# Designing an antibody Fv against a Lentzea DNA-binding protein

The target is a sigma factor-like helix-turn-helix DNA-binding protein from Lentzea.

Target sequence: MTTRGTRTPGAGLVADALSALEPEHRVVVVRAFYGGESVTELSAALGLSRAVVKFRLHLGLHAFRKALQENGVMES

Starting heavy (HC) and light (LC) chains, each numbered sequentially: VH: EVKLVESGGGLVQPGGSRKLSCAASGFTFSKYFMAWVRQAPGKGPEWVAFITQKGKKIYYADTVTGRFTISRENAKNTLYLEMSSLRSEDTAMYYCARQDFIGGFFTPFDYWGQGTSVTVSS VL: DVVMTQTPLSLPVSLGDQASISCRSSQSLKISGGSSALHWYLQKPGQSPKLLIYKGSNRFSGVPDRFSGSGSGTDFTLKISRVEAEDLGVYFCSQNFLGNITFGGGTKLEIK

Computed backbone of the complex, before any changes:
Amino acid sequence: MTTRGTRTPGAGLVADALSALEPEHRVVVVRAFYGGESVTELSAALGLSRAVVKFRLHLGLHAFRKALQENGVMES
Amino acid sequence: EVKLVESGGGLVQPGGSRKLSCAASGFTFSKYFMAWVRQAPGKGPEWVAFITQKGKKIYYADTVTGRFTISRENAKNTLYLEMSSLRSEDTAMYYCARQDFIGGFFTPFDYWGQGTSVTVSS
Amino acid sequence: DVVMTQTPLSLPVSLGDQASISCRSSQSLKISGGSSALHWYLQKPGQSPKLLIYKGSNRFSGVPDRFSGSGSGTDFTLKISRVEAEDLGVYFCSQNFLGNITFGGGTKLEIK
Repeated sequence: MTTRGTRTPGAGLVADALSALEPEHRVVVVRAFYGGESVTELSAALGLSRAVVKFRLHLGLHAFRKALQENGVMES
Repeated sequence: EVKLVESGGGLVQPGGSRKLSCAASGFTFSKYFMAWVRQAPGKGPEWVAFITQKGKKIYYADTVTGRFTISRENAKNTLYLEMSSLRSEDTAMYYCARQDFIGGFFTPFDYWGQGTSVTVSS
Repeated sequence: DVVMTQTPLSLPVSLGDQASISCRSSQSLKISGGSSALHWYLQKPGQSPKLLIYKGSNRFSGVPDRFSGSGSGTDFTLKISRVEAEDLGVYFCSQNFLGNITFGGGTKLEIK
């Protein structure tokens, strides 16, 4: 296991924006949005109802987009 | 036609400095992230720096942090890379490339310049 | 870190042959919506890399349909149905996990 690897510039932008999220929202954004796990898979893994996972993902994605905007990212 | 043209490369001694430029045309420069990607001989490309559309955020690869400075002049459609404390491992073809960030993901580097060569040799 | 391994390093062919190039990642590149954060580039001799395939299987604008990308998870393949002279060069795969875009070491497609 390596605690340090070759980091490209874009990892910093994503990490900075994710750091603005509450931990419970960040975990679902990372695992579902970036990692492709389904709501059902996350519900089982986290011990949460599917409704709570969906809600956290919704709130997490909104917070993530807001953090990107505050960092000056303009999406087309 | 999207066009990116790098310049400013050449031979430089270890510890030296060099400033690269990239002239952009054929697209709205200020709408795109701009990046520097380098490629050492016989190796895969390495993304080394990028700058957001208005320059508000700038990020570097660990391999160049503290030694390279990316900047842009949107009024002149020009991207820059100032390199200092150059080492032999910085020897590479340096490309500028455009990029966007859509829906939480960087787009692939769809257009690259032809590159400018930097050789660090004593 | 996500390690990208390309095979083979060199692929000699005759014009008209079918060619297959493999790219493996050390972790899943599956993303939301069922696609993969995996892209392919071609670098022709003396030129910069050009995008061929994005998100696993989507051909970029102007790329002939003899190029196809397939695979998911950790194993990906670029296939060229009938190699032409303009297809010669070095092929790179590239991954994009959490904004950490890195490239494989390349596969050189060359004439026997």

All structures and changes in binding here are computed, and none has been confirmed by measurement.

## HC Lys57Ser and LC Phe97Leu

HC Lys57 rests against the target's Asn71, and LC Phe97 grazes its Tyr34. If you tried these swaps, what outcome would you anticipate?

Prediction: An improvement. HC Ser57 hydrogen-bonds to the Asn71 backbone, and LC Leu97 packs against Tyr34. Both smaller side chains may fit more closely, although contacts with the target's Pro9 and Gly10 are lost. This variant becomes the parent sequence, the base for subsequent swaps.

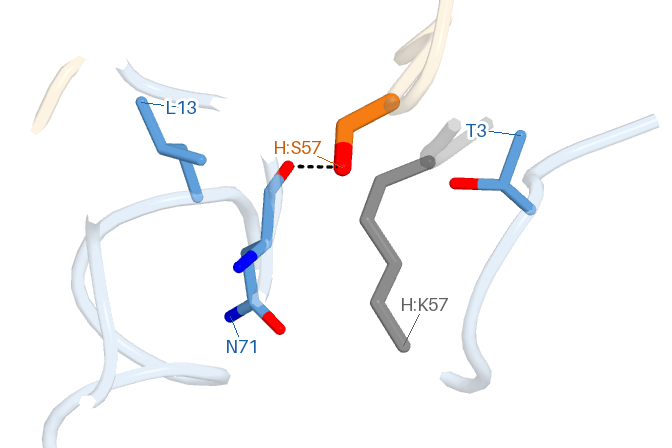
HC Lys57Ser near the target's Leu13 and Asn71, with the old side chain gray, the new one orange and target residues blue. Only one of the repeated predictions is pictured each time, with dashes for its possible hydrogen bonds; a bond that most other predictions lack is treated as absent in the text.

## HC Thr52Ser, HC Phe105His and LC Ser32Asn

HC Thr52 brushes the target's Gly72, and HC Phe105 packs against its Phe33 and Tyr34. LC Ser32 touches that same Phe33 and forms a backbone hydrogen bond with it. Would these swaps help or hurt the interaction?

Prediction: Hurt, badly. No reliable pose emerges, and the parent stays. Polar histidine and asparagine may suit this aromatic patch poorly.

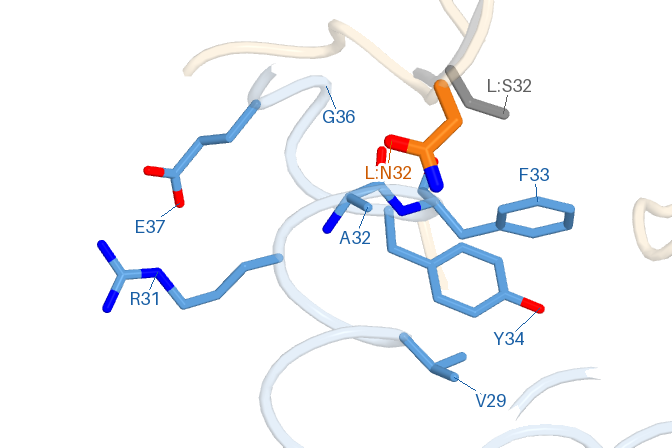
LC Ser32Asn, overlaid on the parent's pose, near the target's Ala32, Phe33 and Tyr34.

## HC Gln53Glu and HC Ser57Asp

HC Gln53 lies against the target's Met74 and hydrogen-bonds to its backbone, while HC Ser57 bonds to the backbone of its Asn71. Does this variant weaken or strengthen the association?

Prediction: Weakens it greatly, so it is dropped. The complex cannot be modelled with confidence. Carboxylates cannot donate hydrogen bonds, and may be unwelcome beside backbone carbonyls.

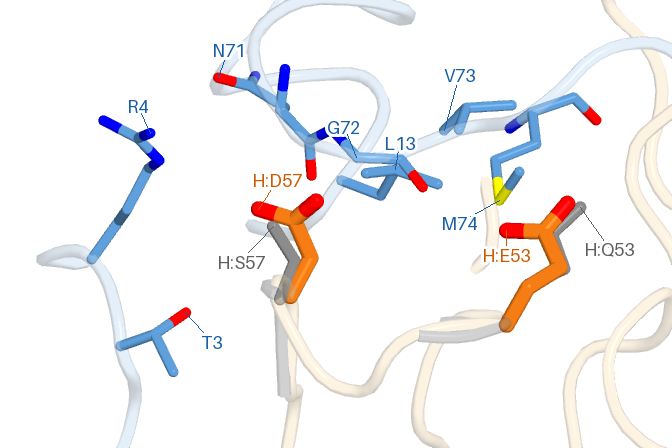
HC Gln53Glu and HC Ser57Asp, overlaid on the parent's pose, near the target's Asn71 and Met74.

## HC Gln53Ser and LC Lys30His

HC Gln53 holds the target's Met74, and LC Lys30 skims its Tyr34, Gly35 and Gly36. What would you expect for binding?

Prediction: A steep decline, with no dependable pose. Serine may be too short to reach Met74, but the histidine could equally be responsible. The parent stands.

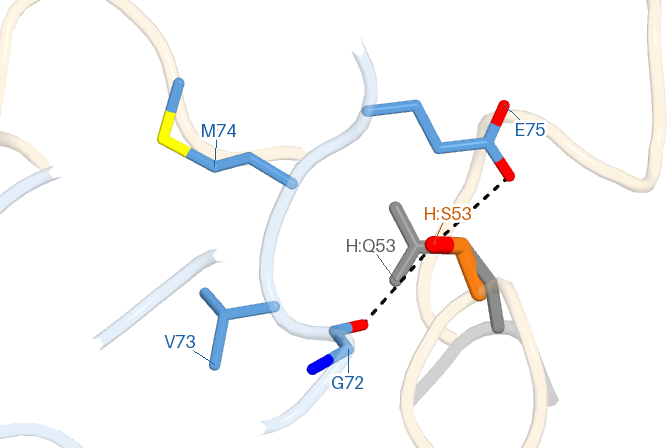
HC Gln53Ser beside the target's Gly72, Val73 and Met74.

## HC Ser57Leu and HC Gly103Val

HC Ser57 bonds to the target's Asn71 backbone, and HC Gly103 lightly touches its Phe33. Would larger, nonpolar residues help or hurt?

Prediction: Hurt, severely, and neither is kept. HC Leu57 trades the hydrogen bond for packing against the target's Leu13 and Asn71, while HC Val103 only grazes its Phe33 and Glu75. The binder shifts, and LC Leu97 loses the target's Tyr34, perhaps because the added bulk does not fit.

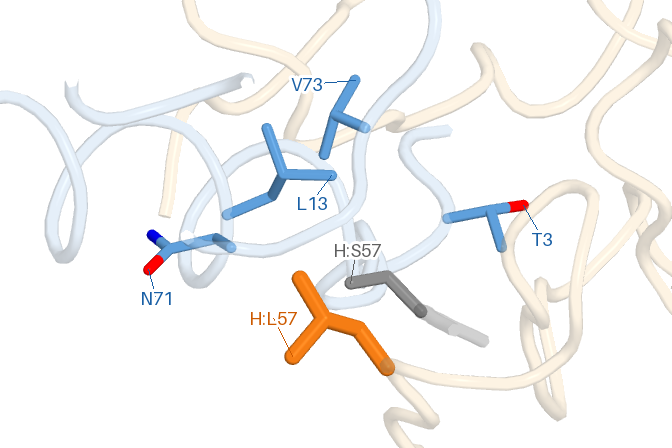
HC Ser57Leu near the target's Leu13, Asn71 and Val73.

## HC Phe105Gly, LC Ser32Leu and LC Leu97Met

HC Phe105 covers the target's Phe33 and Tyr34, with LC Ser32 against the former and LC Leu97 against the latter. Does this variant weaken or strengthen the association?

Prediction: Weakens it sharply. No trustworthy pose is found, and the parent remains. Removing the HC Phe105 ring is a plausible cause, though three simultaneous swaps leave that uncertain.

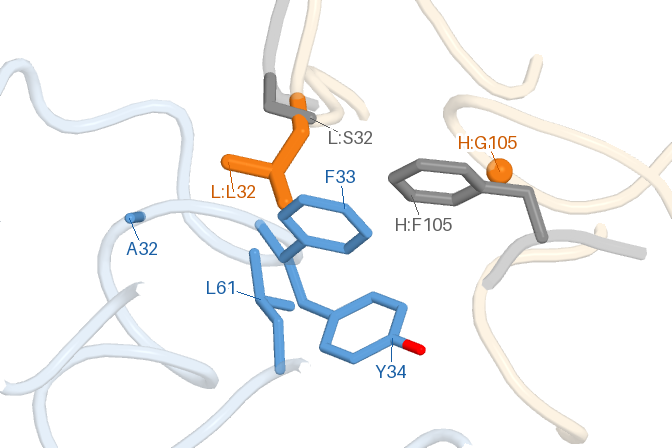
LC Ser32Leu and HC Phe105Gly, overlaid on the parent's pose, near the target's Phe33 and Tyr34.

## HC Phe101Tyr and LC Ser32Met

HC Phe101 sits among the target's Leu13, Val14, Leu68 and Val73, and LC Ser32 meets its Phe33. What outcome would you anticipate?

Prediction: Essentially no change, so the parent stays. In a shifted pose, HC Tyr101 keeps Leu68 and Val73 but exchanges Leu13 and Val14 for the target's Glu75 and a backbone bond with its Ser76. LC Met32 adds the target's Ala32. Gains and losses may cancel.

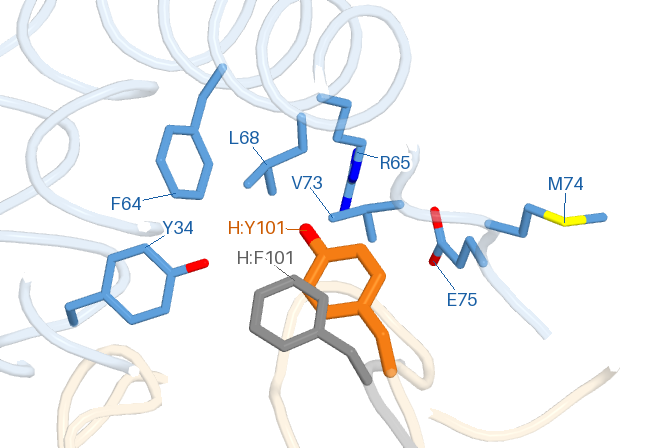
HC Phe101Tyr near the target's Leu68, Val73 and Glu75.

## HC Ser57Gly and HC Phe106Leu

HC Ser57 bonds to the target's Asn71, and HC Phe106 leans on its Leu13. Would trimming both help or hurt?

Prediction: Neither, really, and the parent is retained. Both contacts fade, and HC Tyr59 loses its bond to the target's Asp16, while HC Thr52 gains packing against its Gly72. The serine's hydrogen bond appears dispensable.

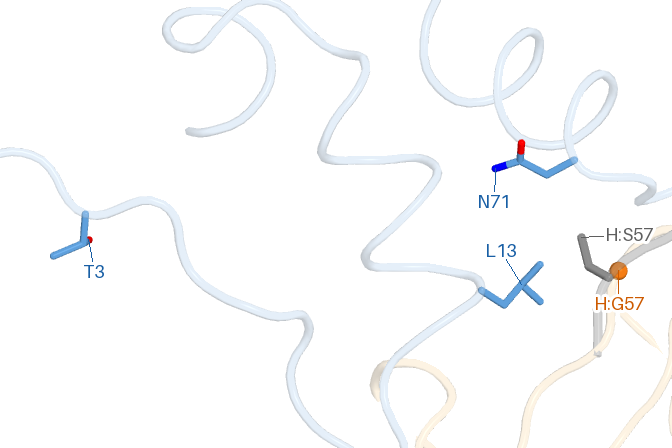
HC Ser57Gly near the target's Leu13 and Asn71.

## HC Lys54Ala and HC Gly103Thr

HC Lys54 lies along the target's Met74, and HC Gly103 just reaches its Phe33. Does this variant weaken or strengthen the association?

Prediction: Weakens it greatly, leaving no credible pose, and it is discarded. Alanine may give up useful packing. Threonine also branches near the backbone, like the valine tried earlier, and this loop may need glycine's flexibility.

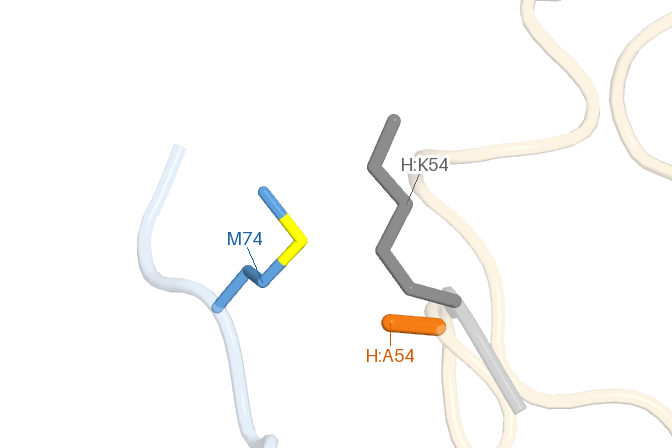
HC Lys54Ala, overlaid on the parent's pose, beside the target's Met74.

## LC Ser32Leu and LC Ile101Thr

LC Ser32 contacts the target's Phe33, while LC Ile101 has no lasting contact with the target. What would you expect from these swaps?

Prediction: An improvement, and both enter the parent sequence. LC Leu32 keeps the backbone bond and packs against the target's Ala32 as well as Phe33, while LC Thr101 makes no stable contact. The extra nonpolar packing probably helps, suggesting that leucine's companions caused the earlier decline.

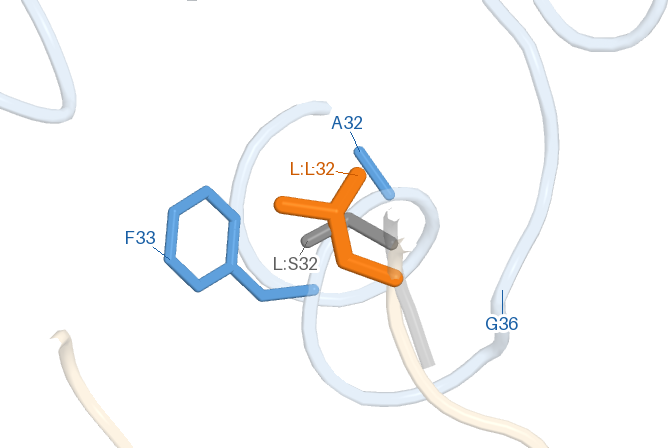
LC Ser32Leu beside the target's Ala32, Phe33 and Gly36.

## HC Phe50Tyr and HC Phe101His

Both phenylalanines touch the target's Leu13, and HC Phe101 also meets its Val14, Leu68 and Val73. Would more polar rings help or hurt?

Prediction: Hurt, badly. The binder cannot be placed reliably, and the parent stays. These hydrocarbon side chains probably offer little to repay the burial of polar groups.

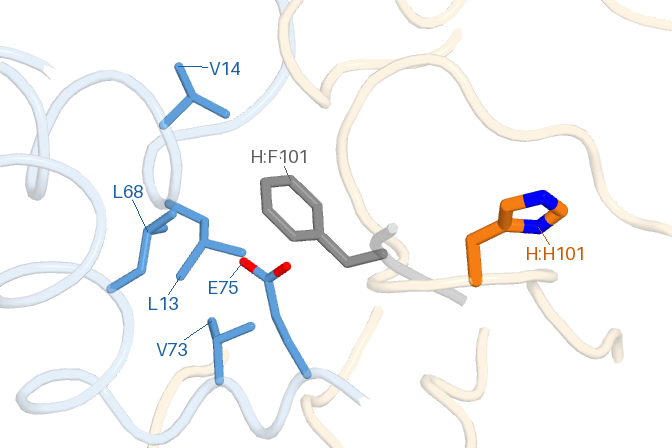
HC Phe101His, overlaid on the parent's pose, among the target's Leu13, Val14, Leu68 and Val73.

## HC Phe33Tyr and LC Lys30Asn

HC Phe33 packs against the target's Leu13 and Val73, and LC Lys30 against its Gly36. Does this variant weaken or strengthen the association?

Prediction: Weakens it greatly, so it is set aside. HC Tyr33 gains a hydrogen bond to the target's Met74 backbone, but it and HC Phe101 lose Leu13, which HC Thr52 picks up. LC Asn30 only skims the target. The new bond may not repay the disturbed packing.

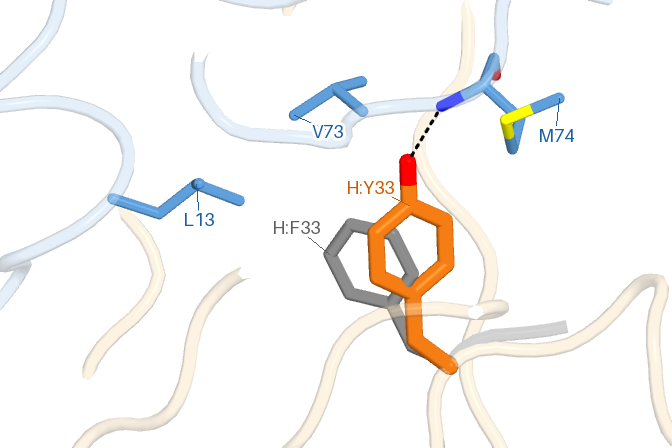
HC Phe33Tyr near the target's Leu13, Val73 and Met74.

## HC Ile58Thr, HC Tyr59Asp and HC Gly104Phe

HC Ile58 makes no consistent contact. HC Tyr59 touches the target's Gly12 and Leu13 and bonds to its Asp16, while the HC Gly104 backbone bonds to its Tyr34. What outcome would you anticipate?

Prediction: An improvement, and all three are carried forward. HC Phe104 keeps the backbone bond and nestles among the target's Phe33, Leu61, Phe64, Arg65 and Leu68. HC Asp59 keeps Gly12 and bonds to the Leu13 backbone, and HC Thr58 brushes the target's Arg7. The pose shifts, drawing HC Phe101 and HC Phe106 off Leu13. Filling a largely hydrophobic pocket is the likeliest benefit.

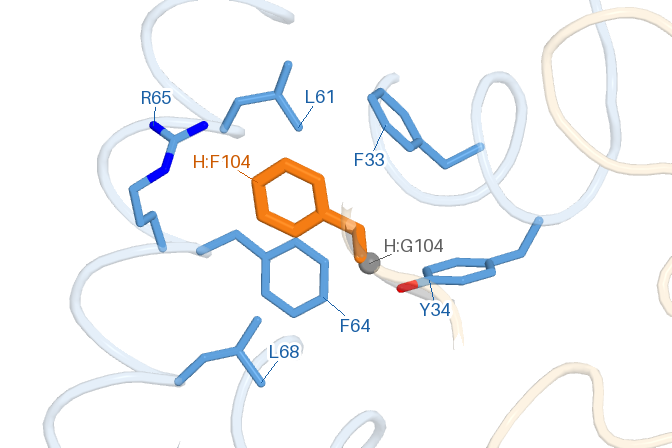
HC Gly104Phe among the target's Phe33, Leu61, Phe64, Arg65 and Leu68.

## HC Gln53Pro and HC Asp59Tyr

HC Gln53 and HC Asp59 bond to the backbones of the target's Met74 and Leu13, respectively. Would these swaps help or hurt?

Prediction: Neither, really, so the parent stands. Both bonds disappear. HC Pro53 grazes the target's Gly72, and HC Tyr59 packs against its Ala11 and Gly12. Neither bond seems essential, which points toward HC Phe104 for the preceding gain. The contacts do not explain why proline is tolerated here.

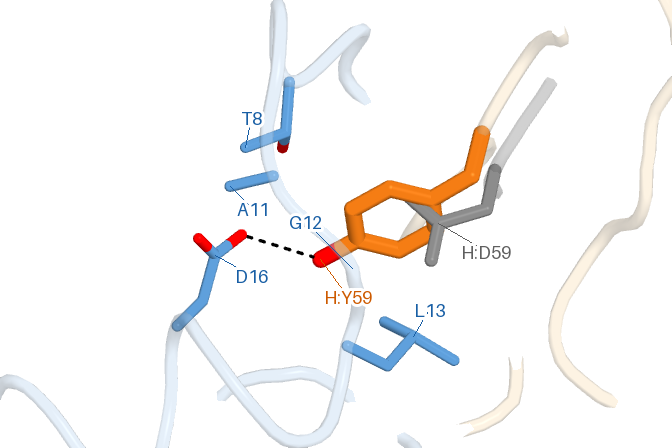
HC Asp59Tyr near the target's Ala11, Gly12 and Leu13.

## HC Phe101Leu and HC Ile102His

HC Phe101 now rests on the target's Val14, Leu68 and Val73, and HC Ile102 brushes its Ser76. Does this variant weaken or strengthen the association?

Prediction: Weakens it severely, with no convincing pose, and it is dropped. Leucine may be too small to replace the ring, though the histidine could contribute.

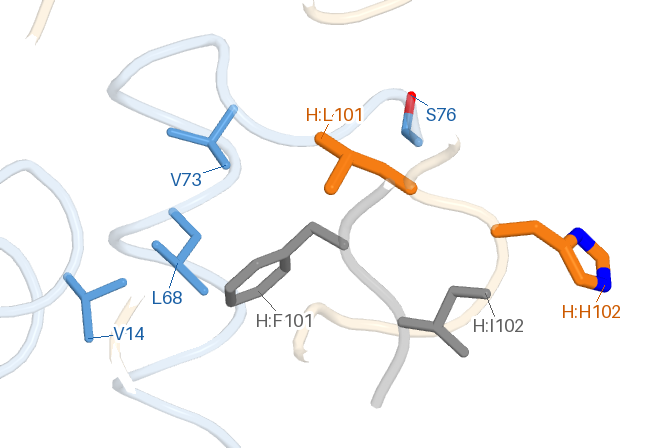
HC Phe101Leu and HC Ile102His, overlaid on the parent's pose, near the target's Val14, Leu68, Val73 and Ser76.

## HC Phe101Ile and LC Ile31Asn

HC Phe101 spans the target's Val14, Leu68 and Val73, while LC Ile31 lightly touches its Ala32, Phe33 and Gly36. What would you expect for binding?

Prediction: A large decline, and the parent stays. The pose moves, leaving HC Ile101 only grazing Val73 and LC Asn31 without Ala32. Hydrophobicity alone seems insufficient at HC position 101.

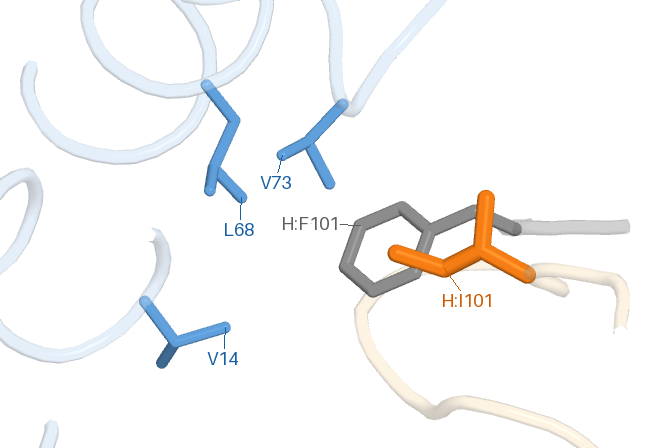
HC Phe101Ile near the target's Val14, Leu68 and Val73.

## The resulting design

The best design combines HC Lys57Ser, Ile58Thr, Tyr59Asp and Gly104Phe with LC Ser32Leu, Phe97Leu and Ile101Thr. It has a confidently modelled interface and is predicted to bind far better than the starting design.

Final sequence: VH: EVKLVESGGGLVQPGGSRKLSCAASGFTFSKYFMAWVRQAPGKGPEWVAFITQKGKSTDYADTVTGRFTISRENAKNTLYLEMSSLRSEDTAMYYCARQDFIGFFFTPFDYWGQGTSVTVSS VL: DVVMTQTPLSLPVSLGDQASISCRSSQSLKILGGSSALHWYLQKPGQSPKLLIYKGSNRFSGVPDRFSGSGSGTDFTLKISRVEAEDLGVYFCSQNLLGNTTFGGGTKLEIK

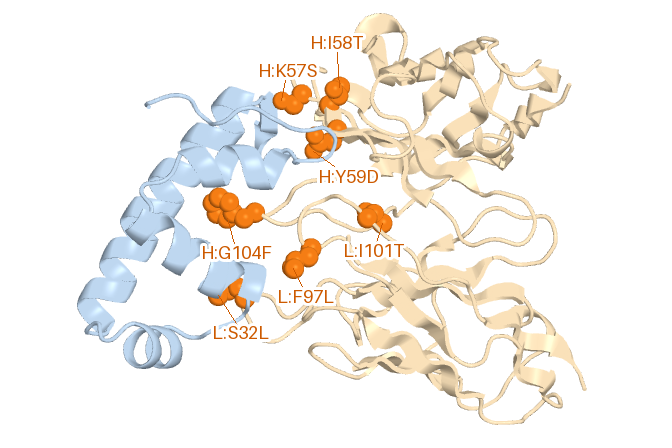
The whole final complex, with the target pale blue, the binder pale orange and the changed side chains as orange spheres.

## What this target wants

The predictions favor large aromatic rings on the target's hydrophobic surfaces: HC Phe104 in the pocket around Leu61 and Phe64, HC Phe105 over Phe33 and Tyr34, and HC Phe101 (or tyrosine) against Leu68 and Val73. They also favor keeping HC Phe33 and HC Phe50 on the target's Leu13, and leucines at LC positions 32 and 97 beside its Ala32 to Tyr34. A small, uncharged residue suits HC position 57, while HC position 59 accepts aspartate or tyrosine.

The predictions disfavor histidine or smaller side chains at HC positions 101 and 105, branching at HC position 103, acids at HC positions 53 and 57, and replacing HC Lys54 or LC Lys30. Every swap came with others, so these preferences remain inferences.